Editing an antibody Fv against a Caerostris darwini protein

The starting design is an antibody Fv that sits across a helix and the following loop of its target, an endonuclease/exonuclease/phosphatase domain-containing protein from Caerostris darwini. No binding was measured, and every structure and effect described here is computed.

Target sequence: MAQLNNTIKNHNLDFISLNEPYLFDNSIINIPLNCTIVAAQPSPKAAIVIKSNLNSQHVFSNEELVIIMSEFNLQHHLIVSIYCPPSHNMDDNLDILKNYILKYNNLPCIILGDLNAKSRVWGRRDLDERGSKVLSFCHLMDLNIENTPDMPPTYSSSRGDSWIDLVITRNIEQNFSLTVSDEITNSDHNMLFVQYSPPGTNATANNSLNQNY

Starting heavy and light variable domains: VH: EVQLQESGPSLVKPSQTLSLTCSVTGDSISLDVISWIRKFPGNKLEYMGYILNSGNTDYHPSLKSRISITRDTSKNQHYLQLSSVTTEDTATYYCANVLFEYWGEGTLVTVSA VL: DIVLTQSPATLSVTPGDSVSLSCRASQSVSRSLHWYQQKSHESPRLLIKYASTLESGIPSRFSGSGSGTDFTLSINSVETEDFGMYFCQQSSINPYTFGGGTKLEIK

Structure prediction before any mutation:
């Protein structure tokens, strides 16, 4: 959480998607100053940290999926943090997400998270079964995958590089950009910065796995 | 407060087209996609379909050749048309939001000669 | 089409009894199974979404469990207002389908 507070300050972040945040006694602790956290208790694997001055409403949460509605740029948006561990069937969370995207079909949507899925559409690993599910879901729901294969890996370890942390959008018309950061973190995952303007918020970051990011 | 209300004729003759309107009132962002459901005599519920903001539809396969779902966003109204009806189409017709959290009161439509 | 088979078809109980209603799917619907109550002359009312999540405003005596093909709605200490029809519904595979219902009636 200390590194997260510095990242929020240094980049003036409005929203942060967390996957596998650090837990103490099955709870997220040390919430950043002037922020609210949305996560299902106990033992959340996905969370959204949002500046307290932004208007937000809880929509849905479970251990691996958090959905909020927030108003910025004079428009309600769905903001989603999703974690799909490789050992779990992603169909459960994709089915729930599908239904909420249908429910709020007129709203722009920003989905961030570690999906543990591979495709040459968004990275440099061959399509796997999980990647096929993500592609099918995005086509069914008319969603855009913002990651491109020429971007840096989102995950790096001694076993190699992977492109598994995705930013997926719907009805985002203007001034949206995604950057995979090379900033040093305590995680094998790189931070993903989203900038969406104008007016209002300037960036959203996704940093997941193993250490409060 | 969110309300859904079905309206239309209660009696339709076989081979005609059944036409119903769902009027949505109240302030709810989640009511742009409306589903149609019917309940047959004997308490069997059947999902019929919906239309998305894009105009794309989802229809129950058994109804696909006879059903048309449309919307008028300026009036907050949704429309169901079911052509070539038979007595087997006698049911209470409901509209609901796409997650079936809010339901209209339902309207009984009888198909009879 | 996914067939949802509810059992029993009718369940007669005394207020204060605890009951369980079953819904079995013809193939996996993951956790995308929902439970509704419909009393006479009323519209259906959502009770439980995604197998186990209680809808806002629904009394805590209702609970849901299950995943895949086998699902249960439980009512702990039935009250007189609970009598009526109960339906399950799946939203995993189009077309969405409903179970045939369980009638909960006073003994």
């Amino acid at each position: 959480m200390a590194q997260l507070n510095n990242t929020i300050k240094n980049h003036n972040l409005d929203f942060i998607s967390l996957n596998e945040p650090y837990l103490f006694d099955n709870s997220i602790i040390n919430i950043p100053l002037n922020c609210t956290i949305v996560a299902a208790q106990p033992s959340p694997k996905a969370a959204i940290v949002i500046k307290s001055n932004l208007n937000s409403q809880h929509v849905f949460s479970n251990e691996e999926l958090v959905i909020i509605m927030s108003e910025f740029n004079l428009q309600h948006h769905l903001i989603v943090s999703i974690y799909c561990p490789p050992s779990h069937n992603m169909d459960d969370n994709l089915d729930i997400l599908k239904n909420y995207i249908l429910k709020y079909n007129n709203l722009p949507c920003i989905i961030l998270g570690d999906l543990n899925a591979k495709s040459r559409v968004w990275g440099r690993r061959d399509l796997d079964e999980r990647g096929s599910k993500v592609l099918s879901f995005c086509h069914l729901m008319d969603l855009n995958i913002e990651n491109t294969p020429d971007m840096p890996p989102t995950y790096s370890s001694s076993r190699g590089d992977s492109w598994i942390d995705l930013v997926i959008t719907r009805n985002i018309e203007q001034n949206f950009s995604l950057t995979v950061s090379d900033e040093i973190t305590n995680s094998d995952h790189n931070m993903l910065f989203v900038q969406y303007s104008p007016p209002g918020t300037n960036a959203t970051a996704n940093n997941s796995l193993n250490q409060n990011y | 407060e969110v309300q859904l209300q079905e309206s239309g004729p209660s009696l339709v003759k076989p081979s005609q087209t059944l036409s119903l309107t769902c009027s949505v009132t109240g302030d709810s962002i989640s009511l742009d996609v409306i589903s149609w459901i019917r309940k047959f005599p004997g308490n069997k519920l059947e999902y019929m379909g919906y239309i998305l903001n894009s105009g794309n539809t989802d229809y129950h396969p058994s109804l696909k050749s006879r059903i048309s779902i449309t919307r008028d966003t300026s009036k907050n109204q949704h429309y169901l048309q079911l052509s070539s009806v038979t007595t087997e189409d006698t049911a209470t017709y409901y509209c609901a939001n796409v997650l079936f959290e809010y339901w209209g009161e339902g309207t009984l439509v009888t198909v009879s000669a | 089409d996914i067939v949802l088979t509810q059992s029993p078809a009718t369940l007669s109980v005394t207020p204060g009894d605890s009951v369980s209603l079953s819904c079995r799917a013809s193939q996996s619907v993951s956790r995308s199974l929902h439970w509704y109550q419909q009393k006479s002359h009323e519209s259906p009312r959502l009770l439980i979404k995604y197998a186990s999540t209680l809808e806002s405003g629904i009394p805590s005596r209702f609970s849901g469990s299950g995943s895949g093909t086998d699902f249960t709605l439980s009512i702990n200490s039935v009250e007189t207002e609970d009598f009526g029809m109960y339906f399950c519904q799946q939203s995993s595979i189009n077309p969405y389908t409903f179970g045939g219902g369980t009638k909960l009636e006073i003994k």

Numbering runs sequentially along each chain, without an antibody numbering scheme. Binder residues are marked heavy or light, and unmarked residues belong to the target. The light chain meets the helix from D92 to Y100, while the heavy chain covers its end, around L102 and K103, and the loop from Y104 to L107. Each mutant is built on the current lead, the best design so far, and compared with it.

Against the starting design, light Y96→K is predicted to leave a far poorer binder. The tyrosine, in CDR-L3, hydrogen-bonds to N99, and the mutant has no reliable pose. Lysine probably cannot replace that ring and hydroxyl, and it brings positive charge near K98. The edit is dropped.

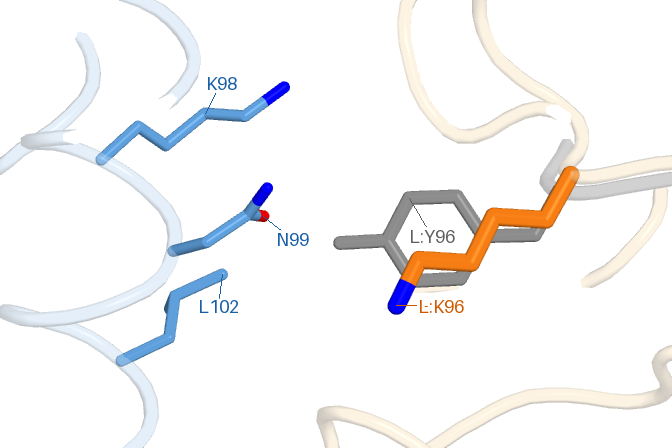
Light Y96→K near target K98, N99 and L102, with the old side chain gray, the new one orange and target residues blue. Only one of the repeated predictions is pictured each time, with dashes for its possible hydrogen bonds; some don't hold up in repeat predictions, and the text doesn't count them.

The pair heavy N97→D and heavy E101→R is worth a look, because it is predicted to impair binding. In CDR-H3, heavy N97 only grazes K103, whereas heavy E101 forms a salt bridge with it. The mutant's placement is uncertain. Putting arginine against lysine is the likelier problem, although the edits are not separated. Neither is kept.

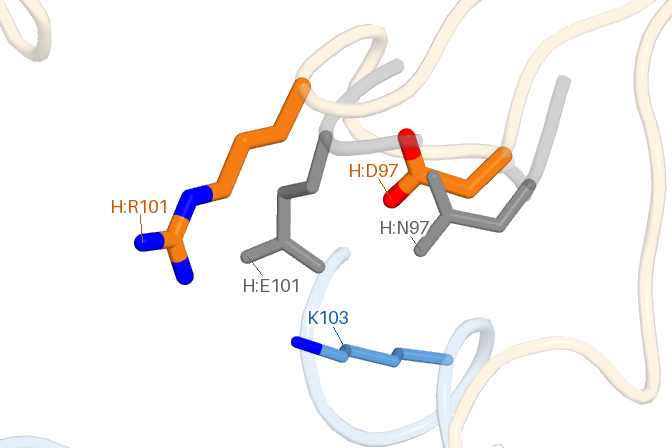
Heavy E101→R and heavy N97→D beside target K103.

Once heavy L99→K and light Y50→R are introduced, the modelled interaction weakens sharply. The CDR-H3 leucine rests against N99, Y100 and K103, and the CDR-L2 tyrosine covers I96 and Y100 while hydrogen-bonding to N99. No convincing complex emerges, perhaps because two charges now face a largely nonpolar patch. Both edits are discarded.

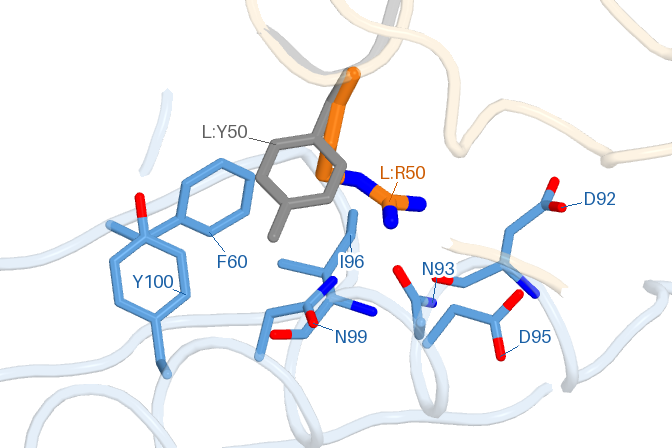
Light Y50→R, overlaid on the earlier pose, near target F60, I96, N99 and Y100.

Heavy Y50→K with light S91→A leaves a much weaker predicted binder. Heavy Y50, in CDR-H2, lies against L102, and light S91, in CDR-L3, hydrogen-bonds to N99 and makes a backbone-mediated bond with K98. The pose becomes unreliable. Losing either the aromatic cover or the polar partner for N99 could be responsible, and the lead stands.

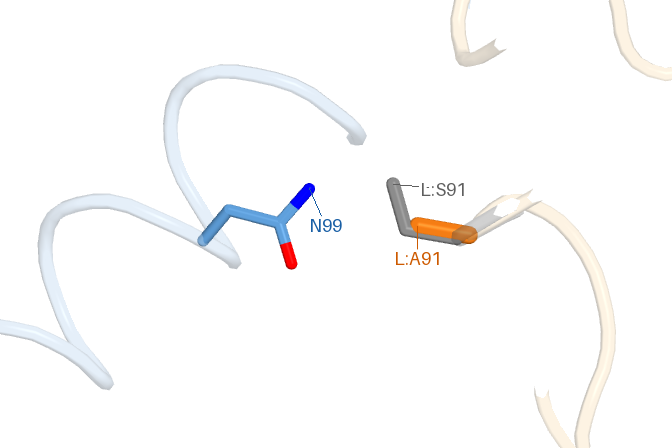
Light S91→A, overlaid on the earlier pose, beside target N99.

For binding the target, heavy D32→G with heavy L99→M is predicted to be on par with the current lead. Methionine keeps the leucine's contacts, as a flexible nonpolar chain might. In CDR-H1, glycine trades the aspartate's hydrogen bond to N106 for a backbone bond with K103, and heavy V33 gains one with L102. Some packing is lost elsewhere, so the changes may cancel. The pair is not carried forward.

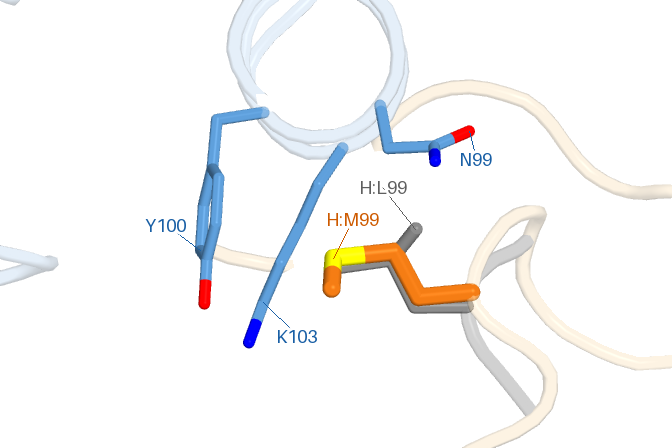
Heavy L99→M against target N99, Y100 and K103.

Against the current lead, light S92→R is predicted to give a poorer binder. This CDR-L3 serine hydrogen-bonds to D95, and arginine forms salt bridges with D91 and D95. However, light S91 loses its bond with K98, and light S30 no longer packs against D92. Exposed salt bridges may not repay that disturbance, and the serine stays.

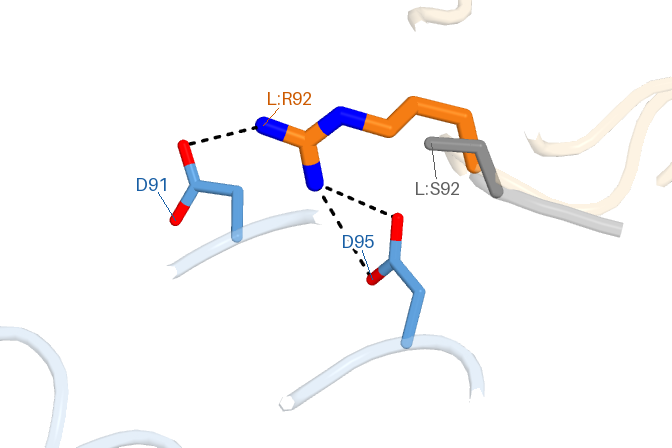
Light S92→R with target D91 and D95.

Heavy S54→D is worth a look, because it improves predicted binding. Neither residue at this CDR-H2 position touches the target consistently. Elsewhere, heavy S30 loses its packing on K103 and heavy D32 its hydrogen bond to N106, so the contacts do not explain the gain. This mutant becomes the current lead.

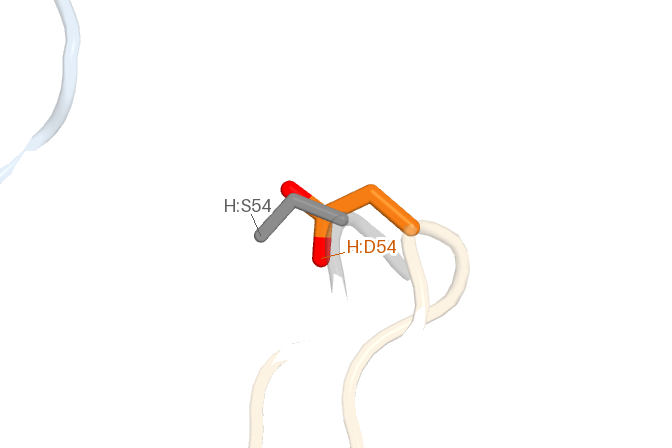
Heavy S54→D, with no target residue close enough to be drawn.

With heavy D32→Y and heavy L99→F introduced, the computed interaction weakens greatly. The aspartate lies against N106 and the leucine against N99 and K103, but the mutant cannot be placed with confidence. A rigid ring may fit badly where methionine is tolerated, though the tyrosine could contribute too. Both are set aside.

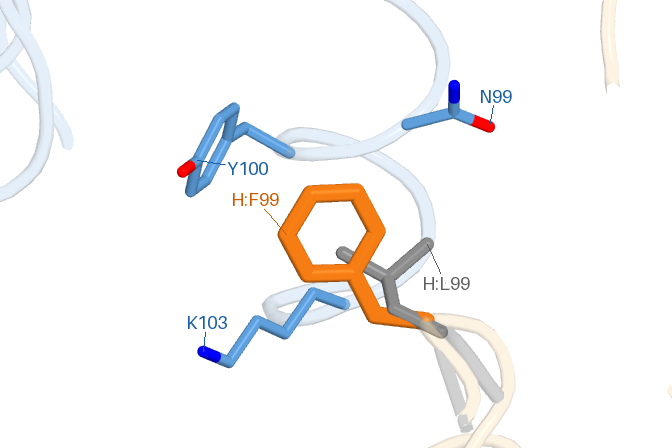
Heavy L99→F near target N99, Y100 and K103.

Light S32→H leaves a far weaker binder in the prediction. This CDR-L1 serine only brushes D95 and N99, yet replacing it leaves no dependable pose. A residue with little contact may still matter by being small, and histidine probably crowds the helix. The serine is retained.

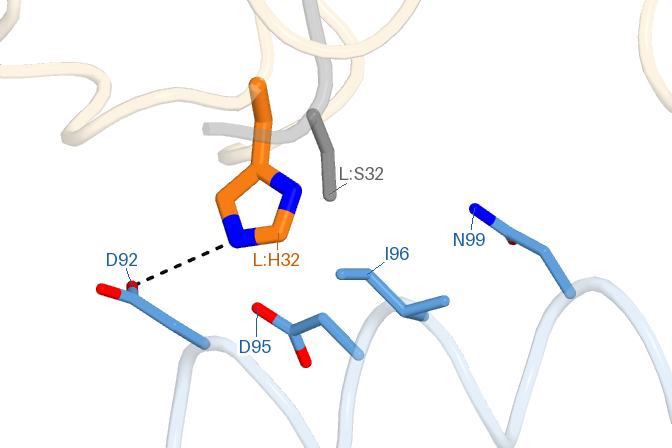
Light S32→H near target D92, D95, I96 and N99.

Heavy L52→G with light Y50→L is expected to make binding far inferior to the current lead's. The CDR-H2 leucine touches N105, while the tyrosine now packs against F60, I96 and Y100 and still bonds to N99. No settled arrangement is found. Both edits remove packing surface, and leucine cannot supply the tyrosine's hydroxyl, so either may be costly. Neither is adopted.

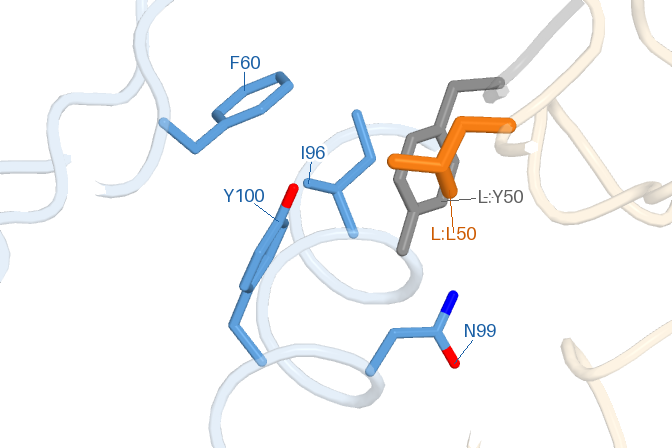
Light Y50→L near target F60, I96, N99 and Y100.

Compared with the current lead, heavy E101→Q with light S91→D is predicted to yield a much poorer binder. Glutamine cannot keep the salt bridge to K103, and aspartate puts a charge where serine bonds to N99 and K98. With no trustworthy pose, this mutant alone cannot tell us which matters. The lead is unchanged.

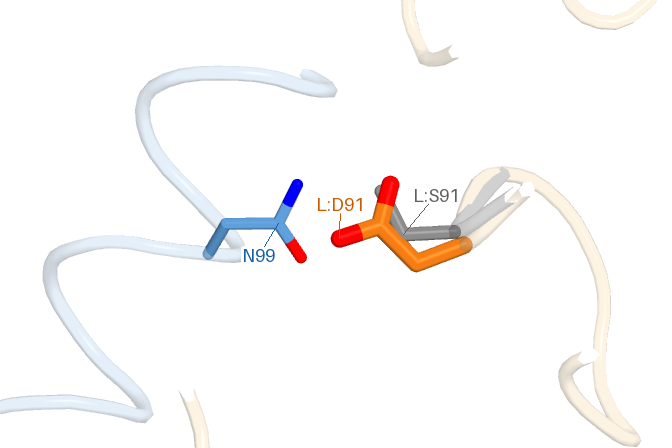
Light S91→D, overlaid on the earlier pose, beside target N99.

Heavy L99→R merits a look, because it severely impairs predicted binding. The leucine's packing against N99 and K103 gives way to an unresolved interface. Here the position changes alone, and a bulky positive group beside K103 seems unsuitable, in keeping with the earlier lysine mutant. Leucine stays.

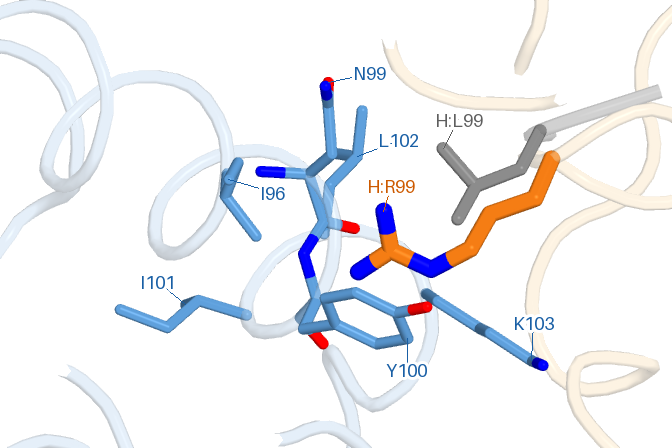
Heavy L99→R, overlaid on the earlier pose, near target N99, Y100 and K103.

Once heavy S30→P and heavy L31→D are introduced, the modelled interaction strengthens. In CDR-H1, the serine only skims K103 and Y104, whereas proline nestles against M69, Y104, N106 and L107. Heavy position 31 has no lasting contact before or after. Heavy D32 moves from N106 into a salt bridge with K103, and heavy N53 gains a hydrogen bond to N105, though heavy I29 leaves Y104. Proline's nonpolar ring plausibly suits this patch, but the credit belongs to the pair, and both edits enter the lead.

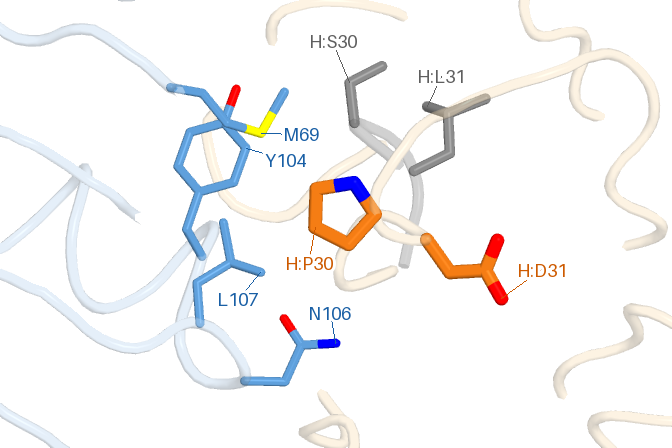
Heavy S30→P and heavy L31→D near target M69, Y104, N106 and L107, with the old binder overlaid on the new pose.

Heavy L52→W with light S30→D leaves a much weaker predicted binder. The leucine contacts N105, and the CDR-L1 serine touches D92 and now hydrogen-bonds to D95. The mutant finds no credible fit. Tryptophan may be too large, and aspartate may be repelled by the acidic stretch of helix. Both are dropped.

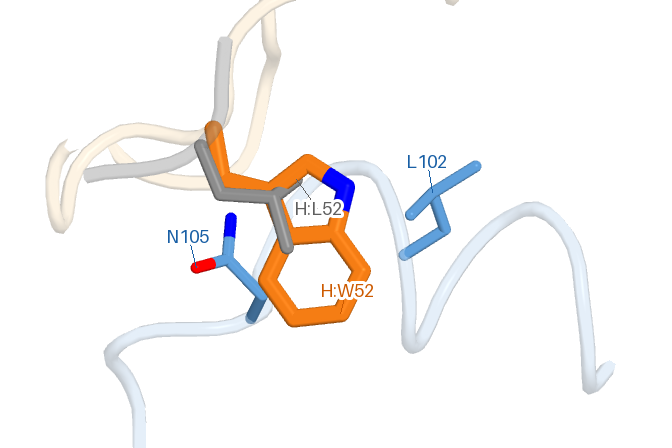
Heavy L52→W, overlaid on the earlier pose, near target L102 and N105.

Heavy D32→Y with light S30→R is expected to make binding inferior to the current lead's. Arginine reaches D91 and turns the serine's hydrogen bond to D95 into a salt bridge. Tyrosine gives up the bridge to K103 and finds no steady partner, while heavy P30 loses L107 and heavy N53 its bond to N105. The heavy-chain losses may outweigh the new charge pair, and the mutant is not kept.

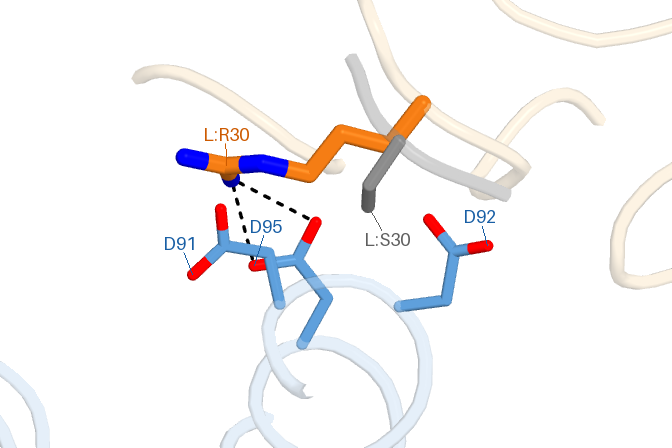
Light S30→R with target D91, D92 and D95.

Against the current lead, light R31→K with light Y50→L is predicted to leave a far poorer binder. The CDR-L1 arginine lies against D92, and the tyrosine holds F60, I96, N99 and Y100. The binding geometry becomes uncertain. Lysine preserves the charge, so suspicion falls on the tyrosine's replacement, shared with an earlier mutant but never tested alone. The lead stands.

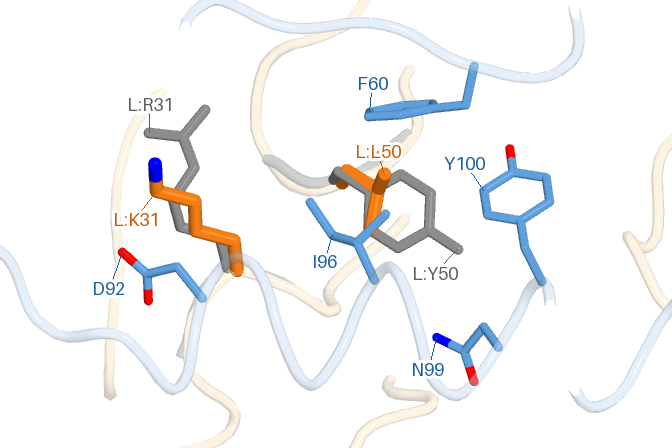
Light Y50→L and light R31→K, overlaid on the earlier pose, near target F60, D92, I96, N99 and Y100.

The pair light S30→R and light S91→D is worth a look, because it improves predicted binding. Arginine again packs against D91 and bridges to D95, and aspartate preserves the serine's hydrogen bond to N99. Light S92 loses its bonds to D95 and K98, while heavy N53 switches its bond from N105 to N106. Both edits are kept. Each appeared earlier in a poorer mutant, which suggests that their partners there, heavy D32→Y and heavy E101→Q, did the damage, though the backgrounds are not all the same.

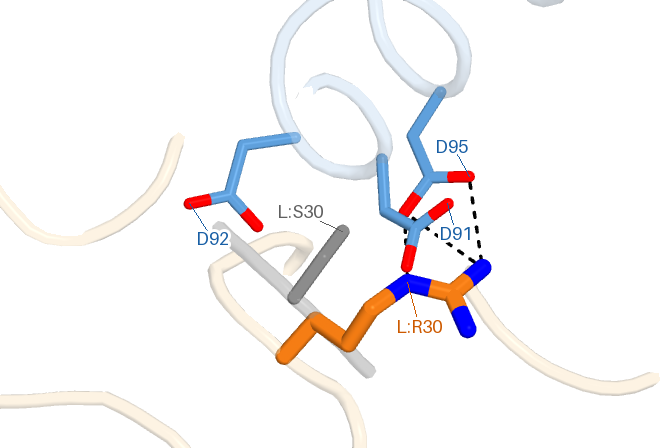
Light S30→R beside target D91, D92 and D95.

The best design overall therefore carries heavy S30→P, heavy L31→D, heavy S54→D, light S30→R and light S91→D. It is predicted to bind far better than the starting design, with a confidently modelled interface.

Final sequences: VH: EVQLQESGPSLVKPSQTLSLTCSVTGDSIPDDVISWIRKFPGNKLEYMGYILNDGNTDYHPSLKSRISITRDTSKNQHYLQLSSVTTEDTATYYCANVLFEYWGEGTLVTVSA VL: DIVLTQSPATLSVTPGDSVSLSCRASQSVRRSLHWYQQKSHESPRLLIKYASTLESGIPSRFSGSGSGTDFTLSINSVETEDFGMYFCQQDSINPYTFGGGTKLEIK

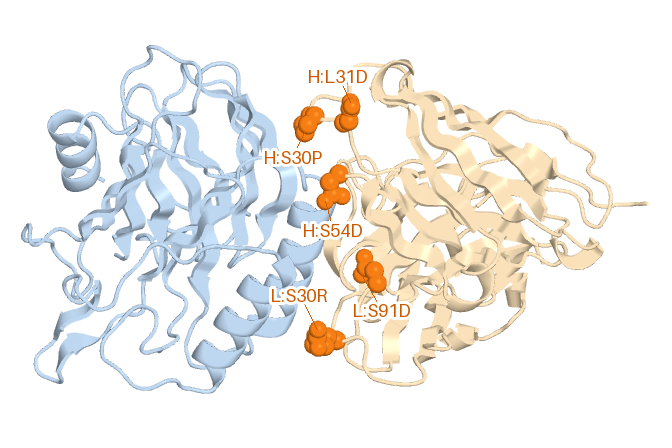
The final complex, with the target pale blue, the binder pale orange and side chains that differ from the start as orange spheres.

For this target, the predictions favor matching each stretch of the helix. At its acidic end, they favor arginine at light 30, facing D91 and D95, in combination with aspartate at light 91. In the middle, N99 wants hydrogen-bond partners from light Y50, light 91 and, judging by the starting design, light Y96. The ring of light Y50 also covers F60 and I96, and light 32 appears to need a small side chain. At the far end, they favor leucine or methionine at heavy 99, nonpolar cover for L102 from heavy Y50, L52 and V98, and acids at heavy 32 and 101 to meet K103. Beyond it, proline at heavy 30, introduced with heavy D31, fits against M69, Y104 and L107, while the benefit of heavy D54 remains unexplained.

The predictions argue against positive charge near K103, lysine at light 96 and histidine at light 32. With less certainty, since these edits came in pairs, they also discourage replacing light Y50, putting rings at heavy 32 or 99, greatly resizing heavy 52 and placing an acid at light 30. A new salt bridge is not enough by itself, as light S92→R shows, so the contacts around it need checking too.